# Designing a minibinder against a bacterial CHRD domain-containing protein

Our target was a bacterial CHRD domain-containing protein.

Target sequence: MKTSTIPVMAAALLAAGSASAAPASYYASLTGAAEATPNDSHGIGSSVVTFDLTAHVLTVDLSFVGLEGLSTASHIHCCTTTPGTGAAIVATETPTFTSFPTGVTGGIYSMMYNTLLPGSWNPAFIAANGGSVASAEAAFSAGLATGSAYLNIHSTEYPAGEIRGFLAPVPEPGQWGMLLMGLPVLLALARRRH

Starting binder: DDDDDFEIIRQIFIALTQLKAPLKAARGSSRSPRKFIKRALKLALRLIKFLKRKYKHNRRIQQDLEIIIRIVERIIDILDD

A model of the two together, with the target as the first chain:
């Protein structure tokens, strides 16, 4: 029966995914409305994060514009008890991502982290998750996979966080193509006023 | 109006920044979508440059548009590799 086949295929796909060496990719759109204490900041951000648990590499690509305050720090927090909501402690490097642009209202950030290094993590996150780098890596990986990790940017106007977004799996490539096919239409609408 | 122009650019910003990693992962697999995406990005740059002229006296908007230009140029570089 088709229902019996579906569980077997799902288990096989999960097992194959667990054996994969490919890094998992996650994205977030950062807004003030998404902060734990929602705010009306006009700032927006976008991030793509990858975590390769086999190679022990975390990559963070982050862009933002329009902060109301001046940037002071950025982190990934993990792990909320309910996916997509709540607050969690800082998981990644403190006081902020290495070389994160501070004192600005917008910026571009790209960094790779060796997650075997304790300095890549908040010591409190390691302690809360079994006390080892390995157990912190596992907890962080699970938090990303379940939608319980978020990336935020702190600023002078919002010390607890100005914009944030929960990290979710990157949409299929076909969906990206559909979005880009809409760009000429959006550009045409914007230009017809001239 | 002016708010509509900036909202369209912010939506383009979000879409473009979310494409960078999937495009890097898909390098060398298909050439037709890359040419279409590159052409769309060059059209986006023309609109952004027009908006920079329109808002030439607004320092905050100038800074935001410069960041968006840098993002588009990085994505084009990915597509050229």
């Amino acid at each position: 029966m088709k229902t019996s086949t579906i569980p077997v295929m799902a288990a096989a796909l999960l097992a194959a995914g667990s054996a994969s060496a490919a890094p998992a990719s996650y994205y977030a759109s950062l807004t003030g409305a998404a902060e734990a204490t929602p705010n009306d900041s006009h700032g927006i951000g976008s991030s793509v994060v990858t975590f390769d648990l086999t190679a022990h590499v975390l990559t963070v690509d982050l862009s933002f514009v329009g902060l109301e305050g001046l940037s002071t720090a950025s982190h990934i927090h993990c792990c909320t008890t309910t996916p997509g909501t709540g607050a969690a402690i800082v998981a990644t490097e403190t006081p902020t991502f290495t070389s994160f642009p501070t004192g600005v209202t917008g910026g571009i950030y790209s960094m790779m982290y060796n997650t075997l290094l304790p300095g890549s993590w908040n010591p409190a996150f390691i302690a809360a998750n079994g006390g080892s780098v390995a157990s912190a890596e596992a907890a962080f990986s699970a938090g990303l996979a379940t939608g319980s990790a978020y990336l935020n940017i702190h600023s002078t106007e919002y010390p607890a966080g100005e914009i944030r977004g929960f990290l979710a799996p990157v949409p299929e490539p076909g969906q990206w193509g559909m979005l880009l096919m809409g760009l000429p239409v959006l550009l045409a609408l914007a230009r017809r006023r001239h | 109006d002016d708010d509509d122009d900036f909202e369209i650019i912010r939506q383009i910003f979000i879409a473009l920044t979310q494409l960078k990693a999937p495009l890097k992962a898909a390098r060398g697999s298909s050439r037709s979508p890359r040419k279409f995406i590159k052409r769309a990005l060059k059209l986006a740059l023309r609109l952004i440059k027009f908006l920079k002229r329109k808002y030439k006296h607004n320092r905050r908007i100038q800074q935001d548009l410069e960041i968006i230009i840098r993002i588009v140029e990085r994505i084009i570089d990915i597509l050229d590799d």

Every structure and binding effect here came from computation rather than measurement.

## Candidate 1

We began with D2L, Q18A, P22Y and I67A, together predicted to be strongly deleterious. Originally, binder Q18 had hydrogen-bonded to target S29, P22 had rested against target V170 and W176, and I67 had covered target V65 and G106 through I108. The candidate could not be placed reliably, so we had no new contacts to compare.

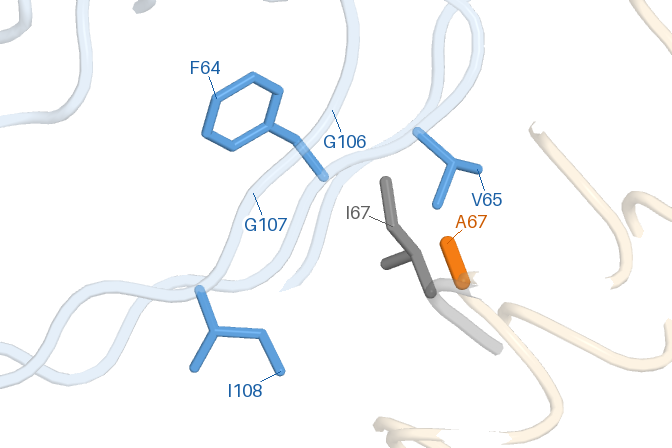
Binder I67A, old side chain gray and new orange, with target V65, G107 and I108 in blue. Throughout, dashed lines are the polar contacts of just the one model drawn; a bond that most other predictions lack is treated as absent in the text.

## Candidate 2

Q18A with A25Q was predicted to be neutral. Alanine gave up the contacts with target Y27 and S29, the new glutamine only grazed target V170, and binder L19 picked up target L179. Apparently the hydrogen bond from Q18 was dispensable. The starting design remained the incumbent, our best so far.

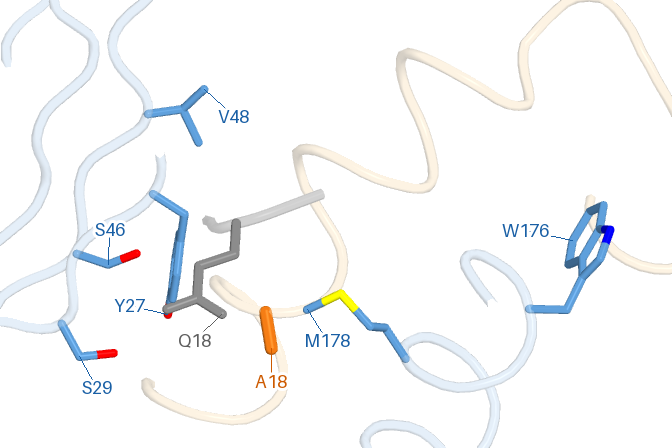
Binder Q18A with target Y27, S29 and M178.

## Candidate 3

For L16F and L41I, the prediction was strongly beneficial, and both were carried forward. Binder position 16, in helix 1, brushed target L183 before and after, while position 41, in helix 2, had no lasting target contact. Better packing within the binder is conceivable, but the contacts did not explain the gain.

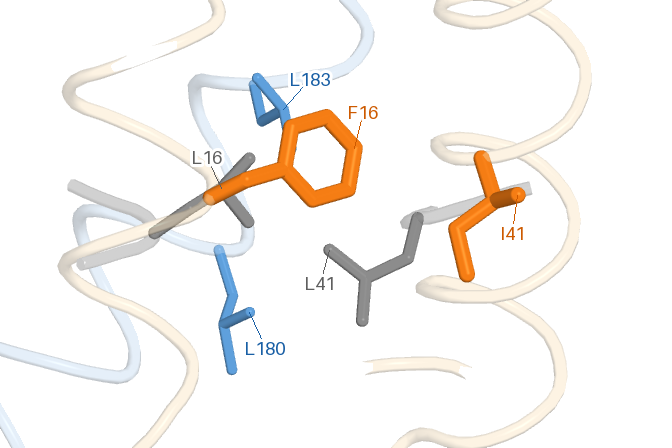
Binder L16F and L41I with target L180 and L183.

## Candidate 4

Next came A21I, P22Y and R59K, predicted to be beneficial and adopted as the incumbent. Where alanine had made no stable contact, binder I21 bridged target V48, on a strand, and W176, on a helix. Binder Y22 kept proline's contact with that tryptophan, and K59 stayed off the interface. Filling a hydrophobic gap plausibly helped, although no replacement was tested alone.

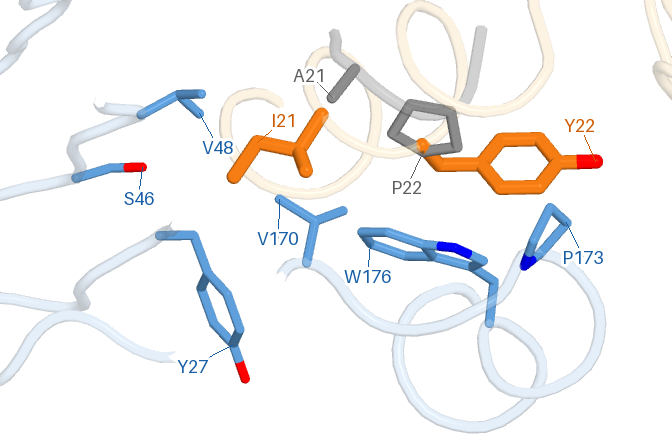
Binder A21I and P22Y with target V48, P173 and W176.

## Candidate 5

F50K and I71V were predicted to be strongly deleterious. Binder position 50 held no steady contact in either model, and position 71 only skimmed target S63 and I108 in both. Elsewhere, contacts with target H42 and L187 disappeared. Perhaps lysine disturbed the packing of binder helix 2, but the local contacts told us little.

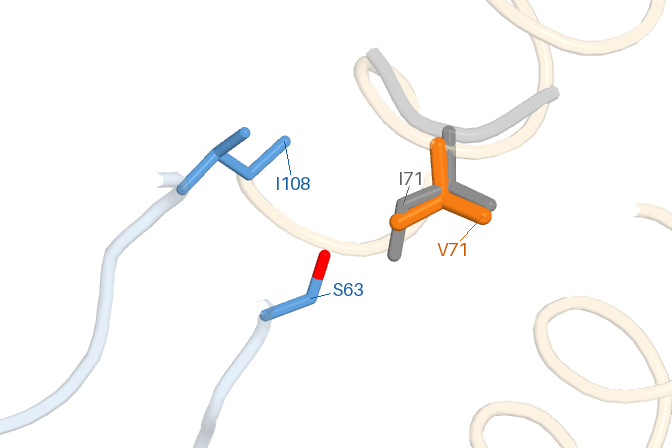
Binder I71V with target S63 and I108.

## Candidate 6

The combination of F16Y, K24E, R46E and F50S was predicted to be deleterious. Binder F16 had leaned on target L186, whereas tyrosine just reached L183, and the binder shifted. A hydroxyl may be unwelcome among these leucines, and binder E24 put a negative charge where lysine had approached target D61. We could not separate those effects.

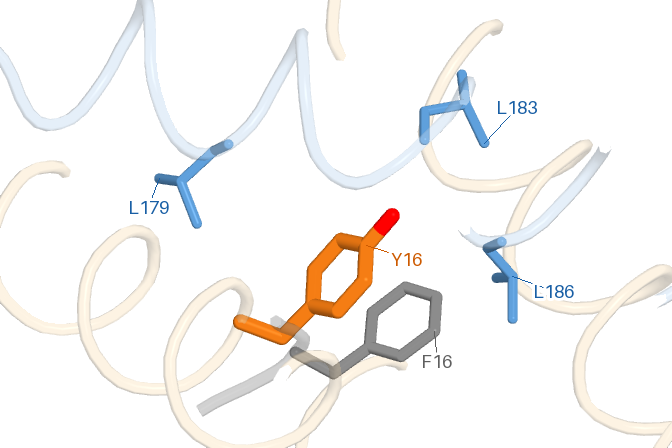
Binder F16Y with target L179, L183 and L186.

## Candidate 7

I12L, A15Q, Q63D and R74Q were predicted to be beneficial, and all four entered the incumbent. Binder L12 retained target L186, while Q15 extended alanine's contact with target G182 to L183. Binder D4 also gained a salt bridge to target R193, and Q11 met target L186. This closer fit along helix 1 may have outweighed the hydrogen bonds that position 63 lost to target T105 and G106.

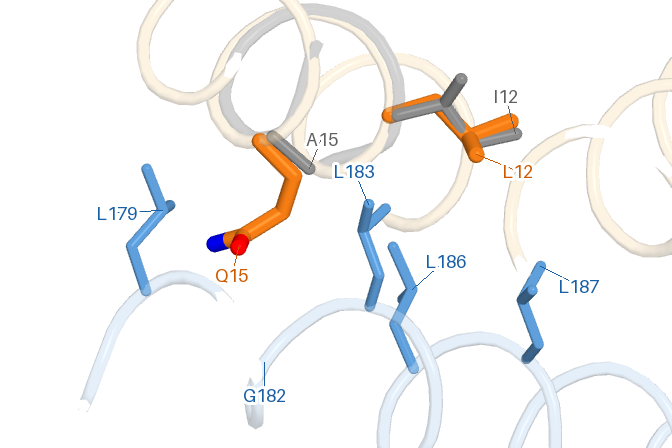
Binder I12L and A15Q with target G182, L183 and L186.

## Candidate 8

With Q11E, Q18A, R60K and I67A, the predicted effect was deleterious. Binder positions 11 and 18 kept their partners, and K60 traded backbone hydrogen bonds to target G66 and L67 for contacts with T105 and E68. Now consider binder position 67: isoleucine had spanned target V65 and G106 through I108, but alanine reached only G107. Uncovering that patch was a likely cost.

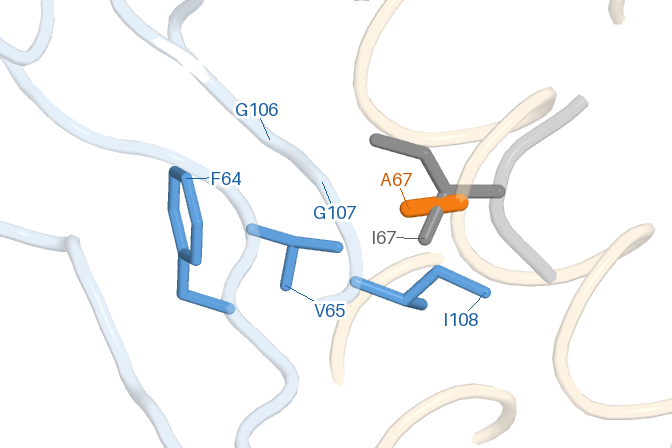
Binder I67A with target V65, G106, G107 and I108.

## Candidate 9

A25Q and R60K came out neutral in the prediction, leaving the incumbent in place. Binder Q25 gained a hydrogen bond to the backbone of target P171. Binder K60 kept arginine's bond to target L67 and added a salt bridge to E68. Such polar contacts may only repay the cost of shedding water.

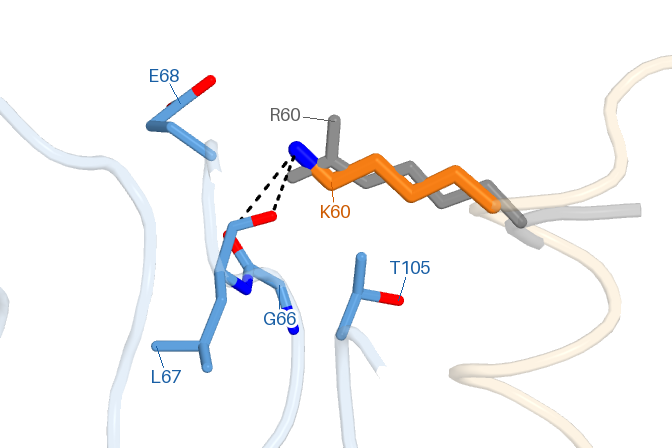
Binder R60K with target G66, L67 and E68.

## Candidate 10

F13M, L19Y, Y22E and A26T were predicted to be strongly deleterious. Binder F13 had lain across two target strands, I44 through S46 and S63 through V65; methionine lost F64 from that set. Binder positions 19 and 22 both let go of target L180, and the pose moved. A flat ring may suit those strands better than a flexible chain, though the other losses could also have mattered.

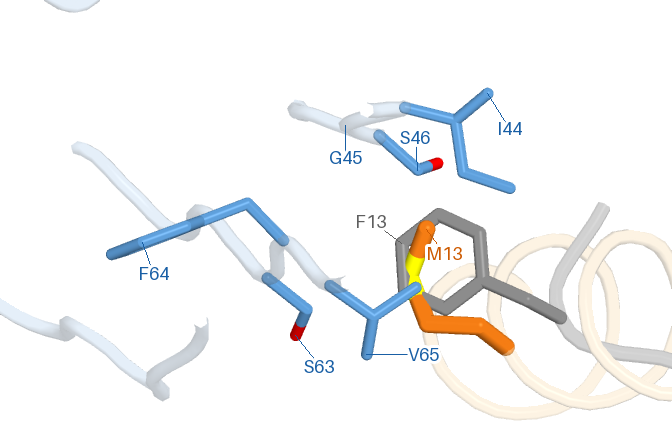
Binder F13M with target I44, G45, F64 and V65.

## Candidate 11

A strongly deleterious effect was predicted for T17V, A40L and I67A. Binder V17 still met target S46, now without a hydroxyl, and L40 added target P184. Binder A67 again retained only target G107. Every candidate carrying this alanine had fallen behind, suggesting that the patch needs a larger side chain.

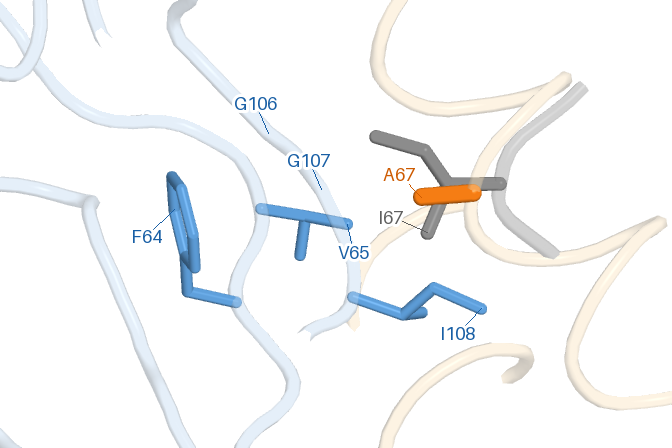
Binder I67A with target V65, G107 and I108.

## Candidate 12

F36M and F50L, both in helix 2, were predicted to be neutral and were not kept. Methionine lost the ring's contact with target P184, and leucine held only a faint contact with target H194. Neither binder ring seemed essential, at least when its replacement was hydrophobic.

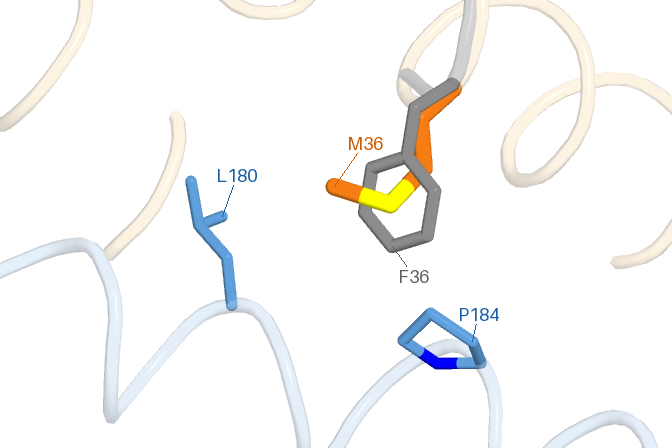
Binder F36M with target L180 and P184.

## Candidate 13

Together, F13Y, I14E, I21K and D64E were predicted to be strongly deleterious. Binder Y13 made hydrogen bonds to target S46 and S63 but lost F64, and the binder moved. Binder E14 set a charge against target I44, while K21 left target V48 and W176 for Y27. The new bonds probably could not compensate for putting polar groups on greasy surfaces.

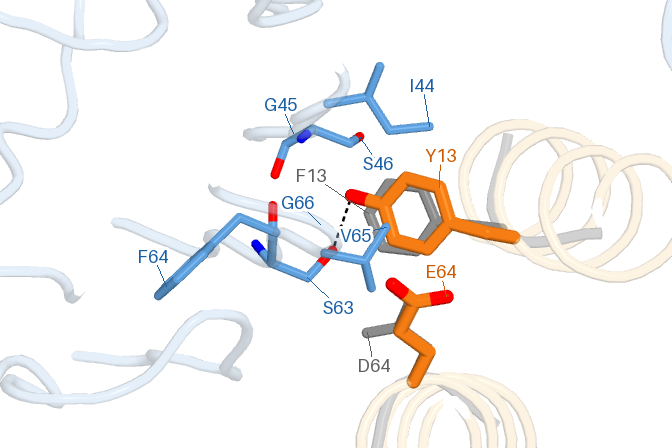
Binder F13Y and D64E with target S46, S63, F64 and V65.

## Candidate 14

For I8L, F13L, L43F and F50S, the prediction was strongly deleterious. Binder L13 no longer covered target G45 and S46, L8 lost target A190, and S50 scarcely reached target H194, although F43 settled against target L187. Hydrophobicity alone may be insufficient at position 13, but its share of the loss was uncertain.

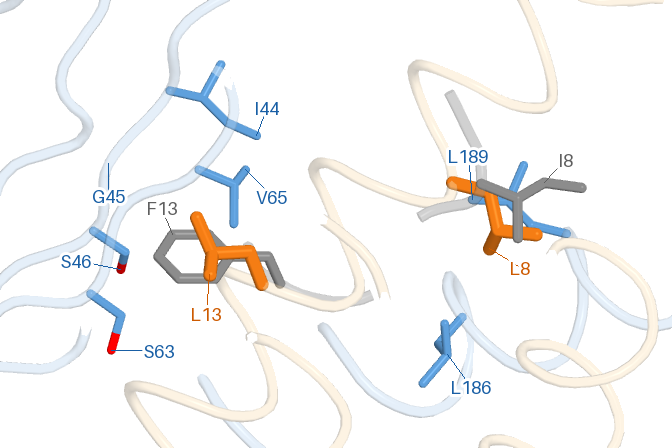
Binder F13L and I8L with target G45, S46, V65 and L186.

## Candidate 15

F13W with P33Y was predicted to be strongly deleterious. Tryptophan touched the same target residues as phenylalanine, but neighbouring binder T17 lost target S46. Binder Y33, in a loop, only grazed target L180. The larger ring may have crowded the site, or removing proline may have loosened the loop.

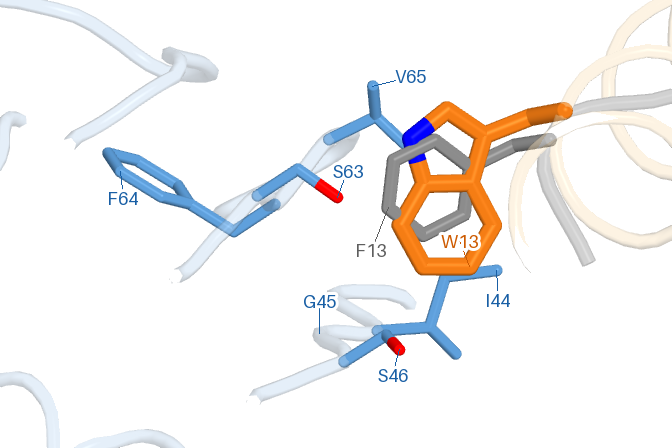
Binder F13W with target I44, S46, S63 and V65.

## Candidate 16

A44P, F50M and L51Y were predicted to be neutral, so the incumbent stood. Binder position 44 moved from target L187 to L186 and A190. In the shifted pose, binder M50 and Y51 engaged target R193 while D4 lost its salt bridge there. Proline usually strains a helix, but here gains and losses seemed to balance.

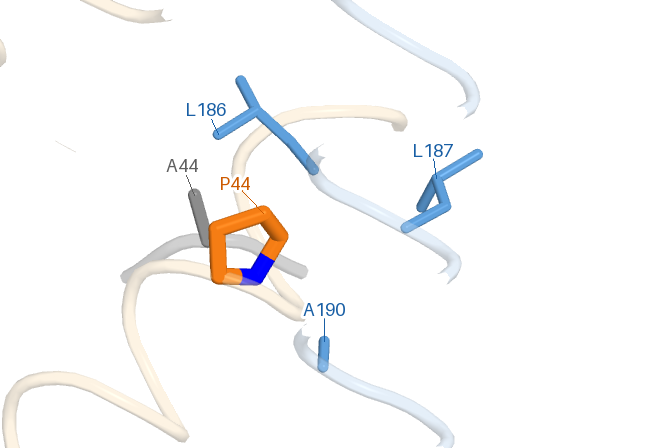
Binder A44P with target L186, L187 and A190.

## Candidate 17

I8V, Q11S, I21K and A44I were predicted to be deleterious. The shorter binder V8 and S11 drew back from target A190 and L186, respectively, although I44 gained that leucine. Binder K21 hydrogen-bonded to target A28 and S46 but lost W176. As in candidate 13, lysine appeared a poor substitute for the bridging isoleucine.

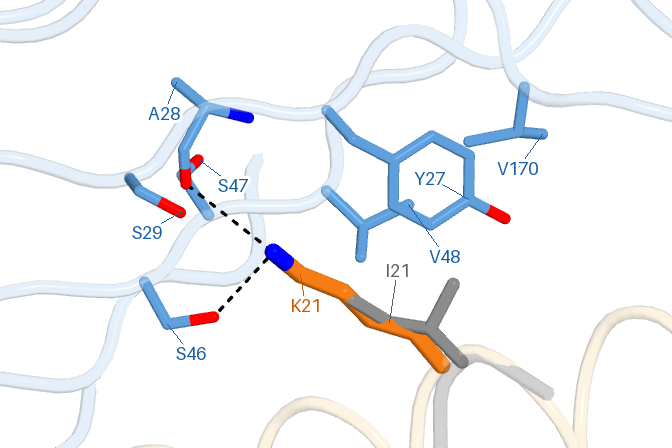
Binder I21K with target Y27, A28, S46 and V48.

## What the predictions favored

The best design overall was candidate 7, predicted to bind far better than the start. It carried I12L, A15Q, L16F, A21I, P22Y, L41I, R59K, Q63D and R74Q.

Final binder: DDDDDFEIIRQLFIQFTQLKIYLKAARGSSRSPRKFIKRAIKLALRLIKFLKRKYKHNKRIQDDLEIIIRIVEQIIDILDD

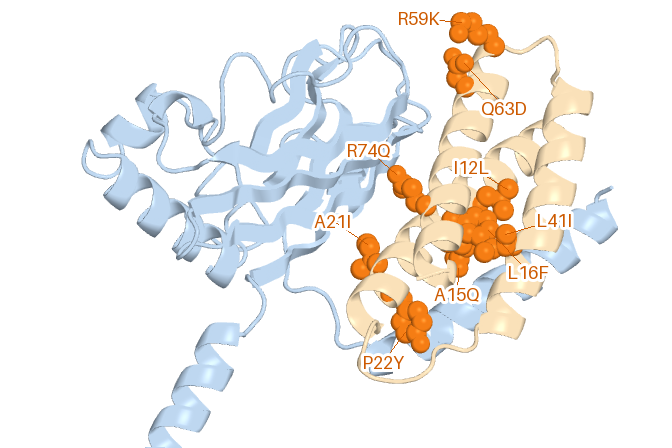
The final complex, with the target pale blue, the binder pale orange and side chains changed from the start as orange spheres.

So what did this target want? Because replacements came in groups, each lesson is an inference. Against the target's strands, the predictions favored phenylalanine at binder position 13, isoleucine at 67, and isoleucine at 21 linking target V48 to W176. Along the target's hydrophobic helix, the favored design laid L12, Q15, F16 and Y22, with acidic D4 and D5 meeting target R193.

The predictions argued against replacing binder F13, even with another aromatic, trimming I67 to alanine, putting lysine at 21, or making position 50 polar. Extra hydrogen bonds and salt bridges were no guarantee of improvement; the predictions generally favored preserving a close hydrophobic fit.